# Side-chain substitutions in a minibinder against YbeY

The target is the bacterial endoribonuclease YbeY.

Target sequence: MADRRSSRLAHRIDVQVARPFRSALRAPWLRRIARQVLAAEGVGACELGVVISDEATVRELNSRYRGLDEPTDVLSFDLGEEGDTPFALPPGEAAPLGEVIISYPTALRQAEEQGHSVEAEVAHLLVHGILHLLGYDHLEAKDERAMRQREEEILGALDLE

Starting binder sequence: GFEDEFEAVYELFRKKKSPKERFKLALRFFFFLRRRLRAEGIEDFSSIEDFLELLDILSEAKSPEEFRERMKEFIEELEARYR

The predicted pose of the binder on its target:
Amino acid sequence: MADRRSSRLAHRIDVQVARPFRSALRAPWLRRIARQVLAAEGVGACELGVVISDEATVRELNSRYRGLDEPTDVLSFDLGEEGDTPFALPPGEAAPLGEVIISYPTALRQAEEQGHSVEAEVAHLLVHGILHLLGYDHLEAKDERAMRQREEEILGALDLE
Amino acid sequence: GFEDEFEAVYELFRKKKSPKERFKLALRFFFFLRRRLRAEGIEDFSSIEDFLELLDILSEAKSPEEFRERMKEFIEELEARYR
């Protein structure tokens, strides 16, 4: 006899779309994309934040985090399992994976330059951001190729509808 | 109550040596607050602007007492927006 937990309890995906962009990108769609990425990577119970924001906000975050006063297309802030924090998370909640923050205006311009929809570009940035939270990086050429290969595999399998 | 966590997180924040460590501690604390507020019925308040305000409060407060007071005001503002 096998008792299985509902998969909806495995992932909590909190989505915030800045007001100017809510008609262009719907939170349920973003949640579906993120869930597909987590499933493709075999990620168990976790909490993930996804934020669609403007350039000024992303620039501010980049400045506060890296000291770089520049806009960027996507930021990923991993929380991992490590931490000597003085507070306990409530029992029964998934461990926080982190946050992925995407600049919508930057994604829109990149989509136009690449000749595809903004939805395709956002999905790409979301895949990229989540892989960073999961420990992929691109500091060396070998690691960059591995990450890009995985991104392409996941993108090819996504249901964007 | 989670006010006991305020003083402890403030002291740990002051001990962090780099902006990245401070940022990550603030973000982890933001996740903690979000979960606590959600359990009290304040759902989906997790904007980046709110996080940046939290990070400012942690960075600017000159004492654990000031931090606690500013956090109480911050949480009251969040509660008012949810209502």
């Amino acid at each position: 006899m096998a008792d299985r937990r509902s998969s909806r309890l495995a992932h909590r995906i909190d989505v915030q779309v800045a007001r100017p962009f809510r008609s262009a990108l719907r939170a349920p769609w973003l949640r579906r994309i993120a869930r597909q990425v987590l499933a493709a990577e075999g990620v168990g119970a976790c909490e993930l934040g996804v934020v669609i924001s403007d350039e000024a906000t992303v620039r501010e975050l980049n400045s506060r985090y890296r000291g770089l006063d520049e806009p960027t297309d996507v930021l990923s802030f991993d929380l991992g399992e490590e931490g000597d924090t003085p507070f306990a998370l409530p029992p029964g909640e998934a461990a926080p994976l982190g946050e992925v923050i995407i600049s919508y205006p930057t994604a829109l311009r990149q989509a136009e330059e690449q000749g595809h929809s903004v939805e395709a570009e956002v999905a790409h940035l979301l895949v990229h951001g989540i892989l960073h939270l999961l420990g992929y990086d691109h500091l060396e050429a070998k690691d960059e190729r591995a990450m890009r290969q995985r991104e392409e595999e996941i993108l090819g399998a996504l249901d964007l509808e | 109550g989670f006010e006991d966590e305020f003083e402890a997180v403030y002291e740990l924040f002051r001990k962090k040596k780099s902006p990245k460590e401070r940022f990550k501690l603030a973000l982890r604390f933001f996740f903690f607050l979000r979960r606590r507020l959600r359990a009290e019925g304040i759902e989906d308040f997790s904007s980046i602007e709110d996080f940046l305000e939290l990070l400012d409060i942690l960075s600017e407060a000159k004492s654990p007492e000031e931090f606690r007071e500013r956090m109480k005001e911050f949480i009251e503002e969040l509660e008012a927006r949810y209502r």

Every structure and effect described here rests on a computed prediction of how the two proteins meet, not on measurement.

## Round 1: F23W and R28L

Both positions lie in binder helix 2. F23 rests against target L61, R64, Y65 and F77, while R28 hydrogen-bonds to the backbone of target L79 and E82 and also touches T85 and F87. The two substitutions loosen the binder's predicted grip, so the starting sequence remains the working design.

W23 keeps only target Y65 and F77, and L28 makes no hydrogen bonds. A poorly fitting larger ring or the change from arginine to leucine could be responsible.

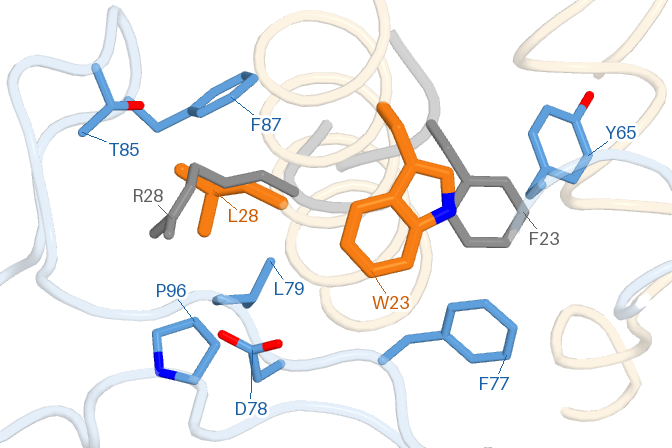
R28L and F23W, with old side chains in gray, new ones in orange, and target residues including Y65, F77, L79 and T85 in blue. Each close-up shows one of several predicted models, with close polar atoms joined by dashes; only those that persist from model to model count as bonds in the text.

## Round 2: L12A and L25V

Binder L12, in helix 1, lies against target P86, and L25, in helix 2, grazes target T85. The predicted effect on binding is an improvement, and both substitutions enter the working design.

A12 still reaches target P86, V25 settles onto T85, and binder F32 gains target L89 and P90. Smaller side chains may let this target loop sit closer, though neither substitution is tested alone.

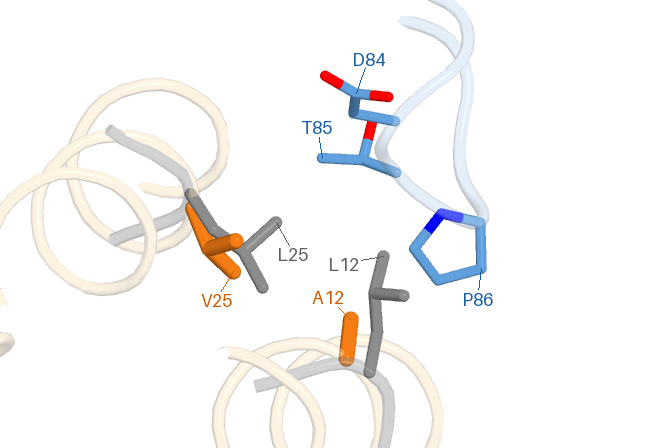
L12A and L25V beside target D84, T85 and P86.

## Round 3: P19A and R28L

In binder helix 2, P19 brushes target R64, Y65 and G67, and R28 hydrogen-bonds to the backbone of target L79 and G80. The model suggests that the pair leaves affinity lower than before, and it is dropped.

A19 only skims target R64. L28 lies against target L79, T85, F87 and L89 without hydrogen bonds. Leucine here has now featured in two setbacks and may suit the loop poorly, although each time another substitution accompanies it.

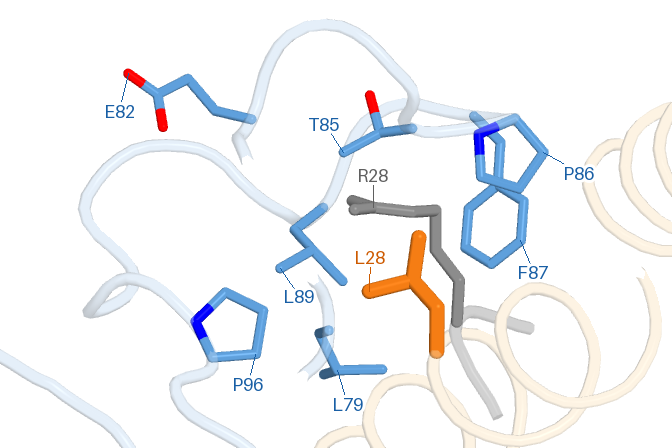
R28L among target L79, T85, F87 and L89.

## Round 4: F30L, I48A and D56N

Binder F30, in helix 2, grazes target E99. In helix 3, I48 touches target V51 and L61 and bonds through its backbone to Q16, while D56 forms a salt bridge with target R64. The prediction is enhanced binding, and all three substitutions are carried forward.

L30 and A48 touch the target only lightly, and N56 holds target R64 by a hydrogen bond. Binder D44 gains a backbone hydrogen bond to target D14, despite their like charges. The loop before helix 3 may be seated differently, but the contacts single out no cause.

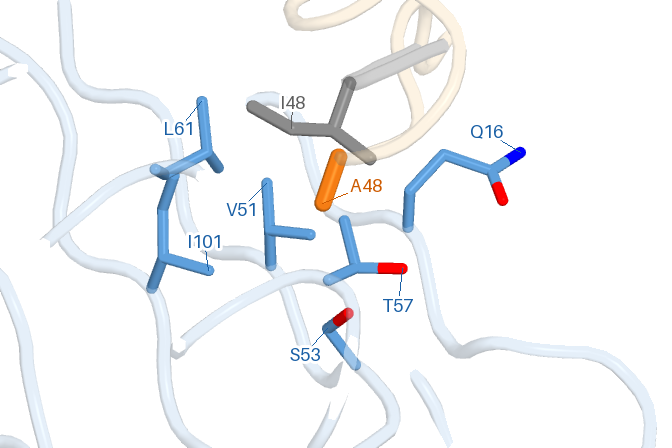
I48A facing target V51, S53, T57, L61 and I101.

## Round 5: K24R, F45R and L52R

Binder K24, in helix 2, pairs with target D78 and touches L79. The loop residue F45 brushes target D14, and L52, in helix 3, rests on target E60 and L61. With three arginines introduced, predicted affinity falls, and the working design stands.

R24 keeps the salt bridge, R45 grazes target Q16, and R52 bonds to target T57 and E60 but leaves L61. The new polar contacts may not repay the lost nonpolar packing.

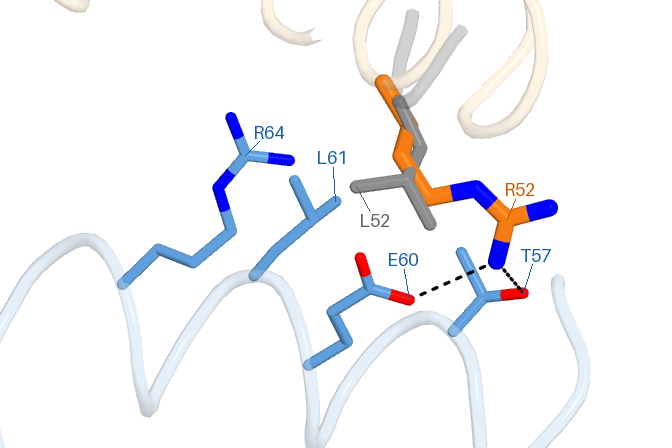
L52R beside target T57, E60, L61 and R64.

## Round 6: L27E, D44Q and Y82V

Binder L27, in helix 2, sits on target F77, L79 and E99. The loop residue D44 hydrogen-bonds to target D14, V15 and Q16 and pairs with target R31, while Y82, in helix 4, skims Q16. These substitutions greatly loosen the predicted grip and are not kept.

Q44 and V82 make no lasting contact, and E27 remains against target F77 and L79. Burying a carboxylate on nonpolar side chains is probably costly, although the lost loop contacts may contribute.

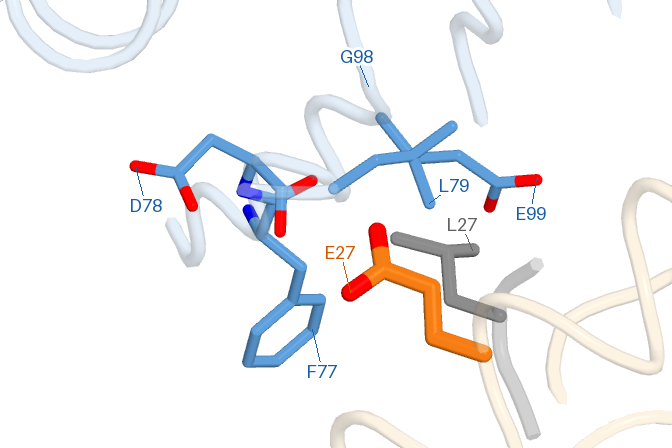
L27E against target F77, L79 and E99.

## Round 7: R28A, A48V and N56D

Binder R28 bonds to the backbone of target L79 and G80, A48 lightly touches the patch around target V51, and N56 hydrogen-bonds to target R64. Judged against the working design, the predicted effect is a large reduction in binding, so none is retained.

A28 nearly loses contact, V48 presses on target V51, T57, L61 and I101, and D56 restores the salt bridge. The last two largely reverse changes from round 4 and may undo their benefit, so the loss cannot simply be assigned to the missing arginine.

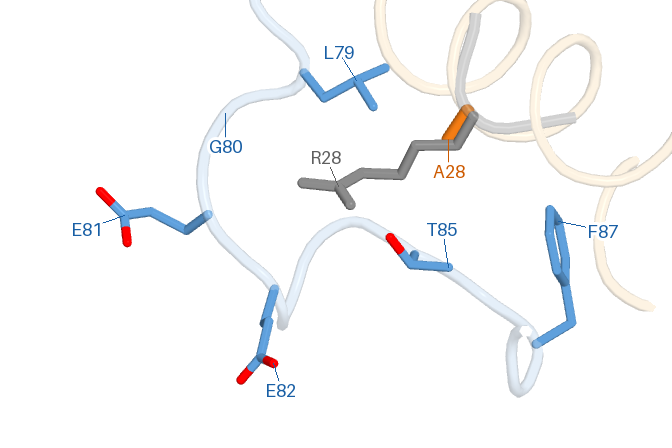
R28A near target L79, G80, T85 and F87.

## Round 8: F23E, F32W and S47Y

In binder helix 2, F23 meets target L61, R64, Y65 and F77, and F32 meets L89. The binder's loop residue S47 grazes target Q16 and V51. The model puts affinity far lower than before, and the working design is unchanged.

W32 and Y47 both add contacts. E23 pairs with target R66 but gives up L61 and R64. A plausible cost is the exchange of an aromatic ring for a charge in a largely nonpolar site, though the two bulkier residues may also fit badly.

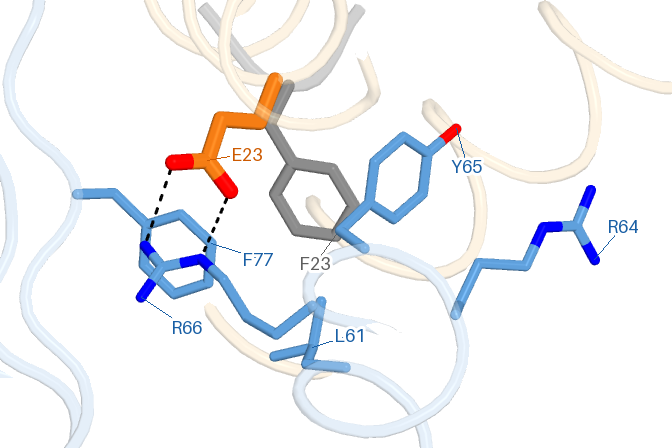
F23E among target L61, R64, Y65, R66 and F77.

## Round 9: D50V

Binder D50, in helix 3, has no stable contact with the target. The prediction for valine here is essentially unchanged binding, and the aspartate stays.

V50 is likewise out of contact, which probably explains the tolerance. Binder D44 loses its hydrogen bonds to target D14 and V15 without evident penalty, so their disappearance is a weak explanation for other outcomes.

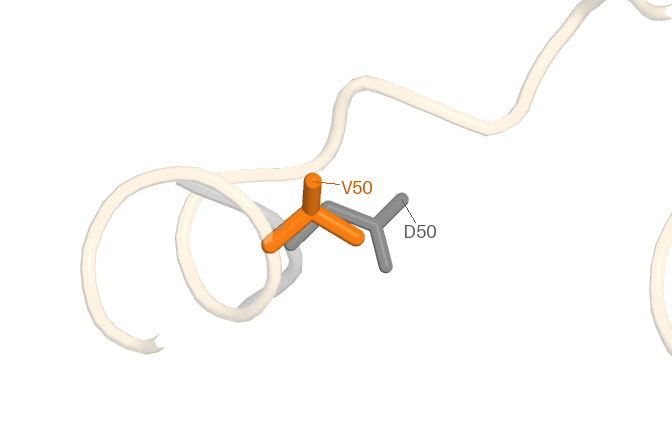
D50V, with no target residue near enough to be shown.

## Round 10: F31T and D44R

Binder F31, in helix 2, covers target E47, L79, P96 and G98. D44 lies along target D14 to Q16 and pairs with target R31. With the two substitutions introduced, computed affinity falls, and neither is kept.

T31 makes only glancing contacts, and R44 retains just a backbone hydrogen bond to target Q16. Threonine is probably too small to replace the ring, and the charge reversal also forfeits a salt bridge.

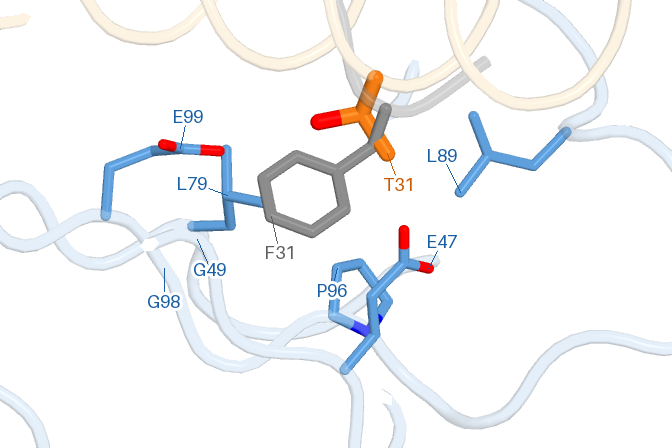
F31T facing target E47, L79, P96 and G98.

## Round 11: R35F and Y82M

Binder R35, in helix 2, forms a salt bridge with target E47 and hydrogen-bonds to the backbone of P90 and A94. Binder Y82 brushes target Q16. Altered in this way, the binder has a much looser predicted grip, and the pair is discarded.

F35 lies against target P90 and E93, and M82 has no lasting contact. Phenylalanine supplies neither the charge nor the hydrogen bonds of arginine, which seems the likelier source of the loss.

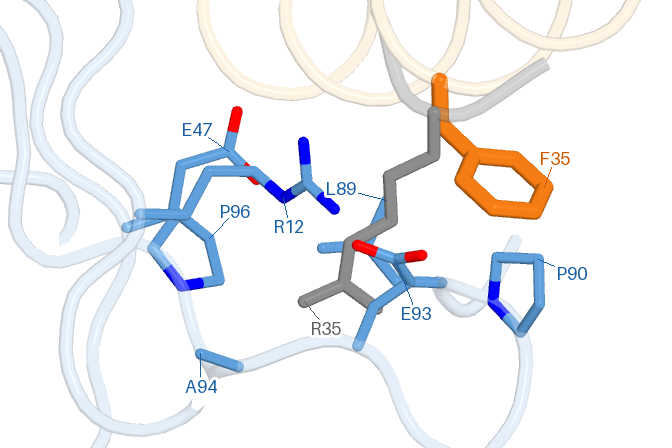
R35F near target E47, P90, E93 and A94.

## Round 12: A12V, F31M and R38V

Binder A12 touches target P86, and F31 covers target E47, L79, P96 and G98. R38, in helix 2, pairs with target D14 and E47 while lying against the like-charged target R12. The predicted effect on binding is a reduction, and the working design stands.

V12 keeps target P86, M31 loses L79 and G98, and V38 leaves the interface. Thinner packing, lost salt bridges or both could account for the result.

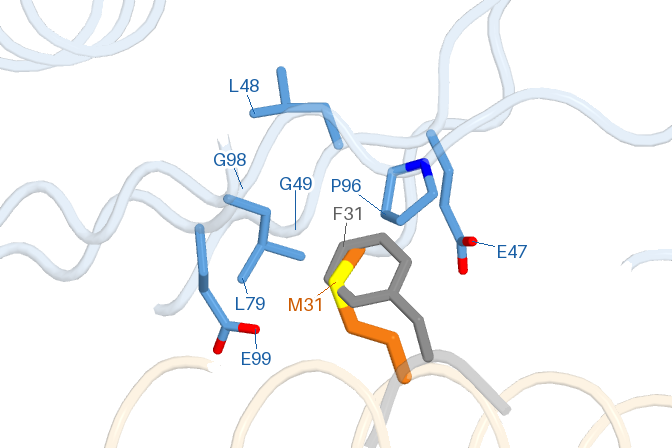
F31M beside target E47, L79, P96 and G98.

## Round 13: F45W

Binder F45, in the loop between helices 2 and 3, just reaches target D14. The model suggests that tryptophan leaves affinity higher than before, and it joins the working design.

W45 itself only grazes target Q16, but binder S47 now rests on Q16 and binder A48 on target T57. The gain belongs to this one substitution and may be indirect, with the larger ring adjusting how the loop and helix 3 sit.

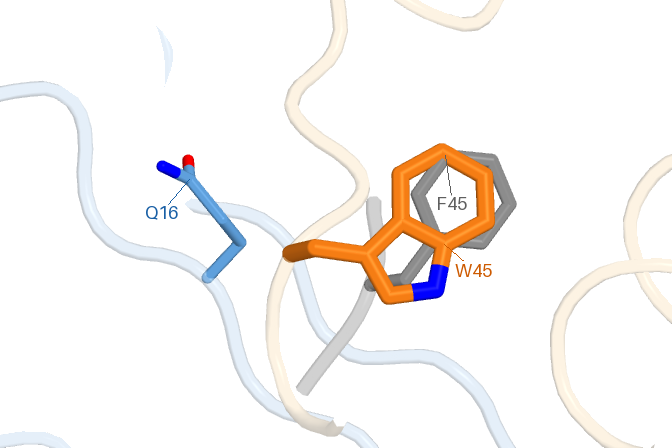
F45W next to target Q16.

## Round 14: R28A and L52I

Binder R28 now bonds to the backbone of target L79 and E81, and L52 touches target E60, L61 and R64. The prediction is little change in binding, and the pair is not adopted.

A28 touches target T85, and I52 keeps E60 and L61. The arginine's hydrogen bonds thus appear dispensable in this setting, which suggests that the large loss in round 7 involves the accompanying substitutions or the different background.

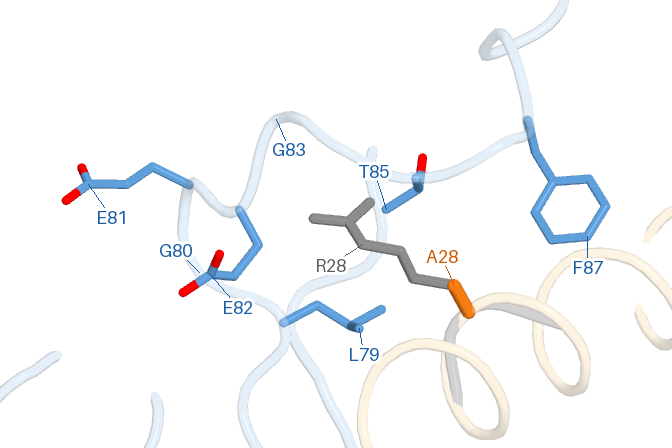
R28A beside target L79, E81, T85 and F87.

## Round 15: K24L, F31M and W45S

Binder K24 holds target D78 by a salt bridge and a hydrogen bond to its backbone. F31 covers the patch around target P96, and W45 grazes target Q16. With these substitutions introduced, predicted affinity falls, and none is carried forward.

L24 trades target D78 for Y65, M31 loses G98, and S45 has no stable contact. Each could contribute, and methionine again covers less of the target than phenylalanine does.

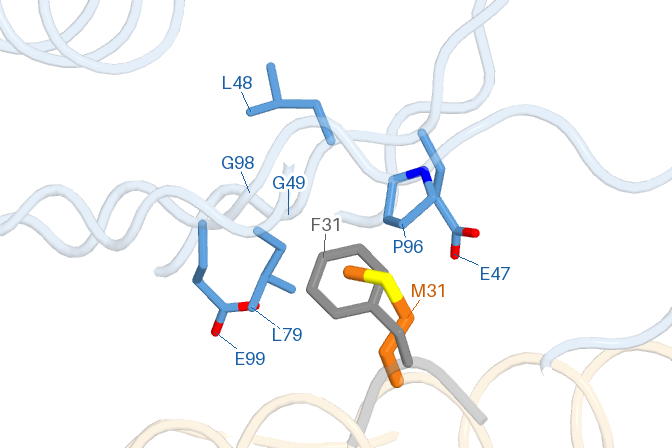
F31M among target E47, L79, P96 and G98.

## Round 16: K20Q

Binder K20, early in helix 2, leans on target Y65. Changing it to glutamine leaves the predicted grip about as it was, and lysine is retained.

Q20 still leans on target Y65 and adds a hydrogen bond to its backbone. Such a bond may bring little because it replaces similar bonds to water.

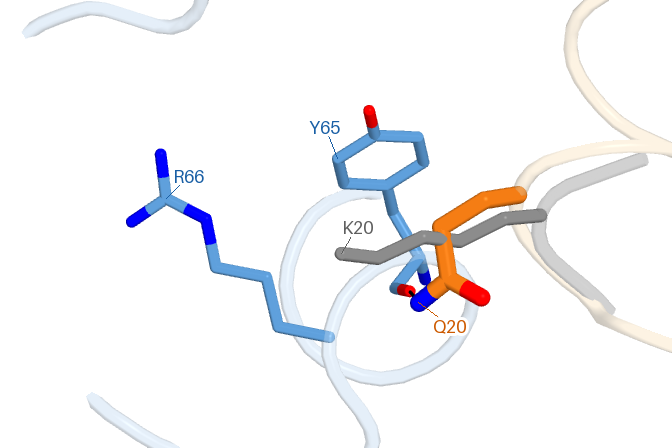
K20Q beside target Y65 and R66.

## Round 17: E5L, K20Q and L52I

Binder E5, in helix 1, brushes target F87, K20 rests on target Y65, and L52 touches target E60, L61 and R64. Judged against the working design, the predicted effect is neutral, and nothing is adopted.

L5 skims target P86, Q20 keeps Y65, and I52 keeps E60 and L61. The main packing survives, which probably explains why so little changes.

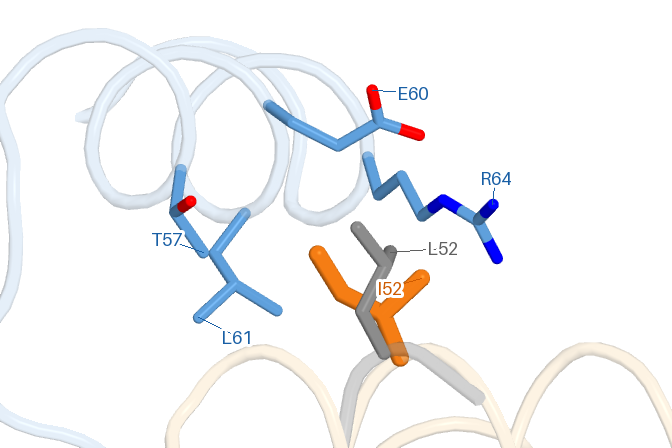
L52I near target T57, E60, L61 and R64.

## The resulting design

The best design is the one from round 13. It carries L12A, L25V, F30L, F45W, I48A and D56N, has a confidently modelled interface, and is predicted to bind far better than the start.

Final binder sequence: GFEDEFEAVYEAFRKKKSPKERFKVALRFLFFLRRRLRAEGIEDWSSAEDFLELLNILSEAKSPEEFRERMKEFIEELEARYR

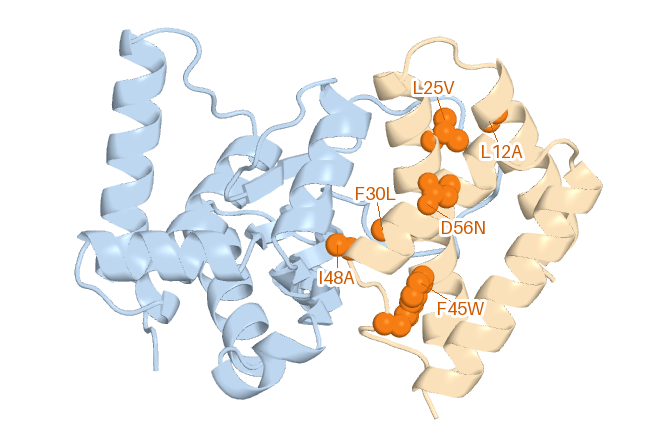
The whole final complex, with the target pale blue, the binder pale orange, and side chains that differ from the start as orange spheres.

## What YbeY asks of a binder

The predictions favor an interface carried by binder helix 2, with a nonpolar core: phenylalanine at 23 against target L61, Y65 and F77, leucine at 27 against F77 and L79, and phenylalanine at 31 over L79, P96 and G98. Around it they favor positive side chains, with binder K24 meeting target D78, R34 meeting D14 and E99, and R35 and R38 meeting E47. Most of this evidence comes from combined substitutions, and R34 is never varied.

At the binder's edges, the predictions favor small residues at 12, 25 and 48, a branched nonpolar residue at 52, asparagine at 56 and tryptophan at 45. Only the tryptophan's benefit is shown in isolation. Positions 5, 20 and 50 tolerate the replacements tried, and 28 accepts alanine in one setting.

The changes to avoid, on these predictions, are acidic residues at binder positions 23 and 27, smaller side chains at 31, loss of the basic residues facing target E47, and probably leucine at 28. Added contacts alone are a poor guide, since several variants gain packing or hydrogen bonds with no gain in predicted binding.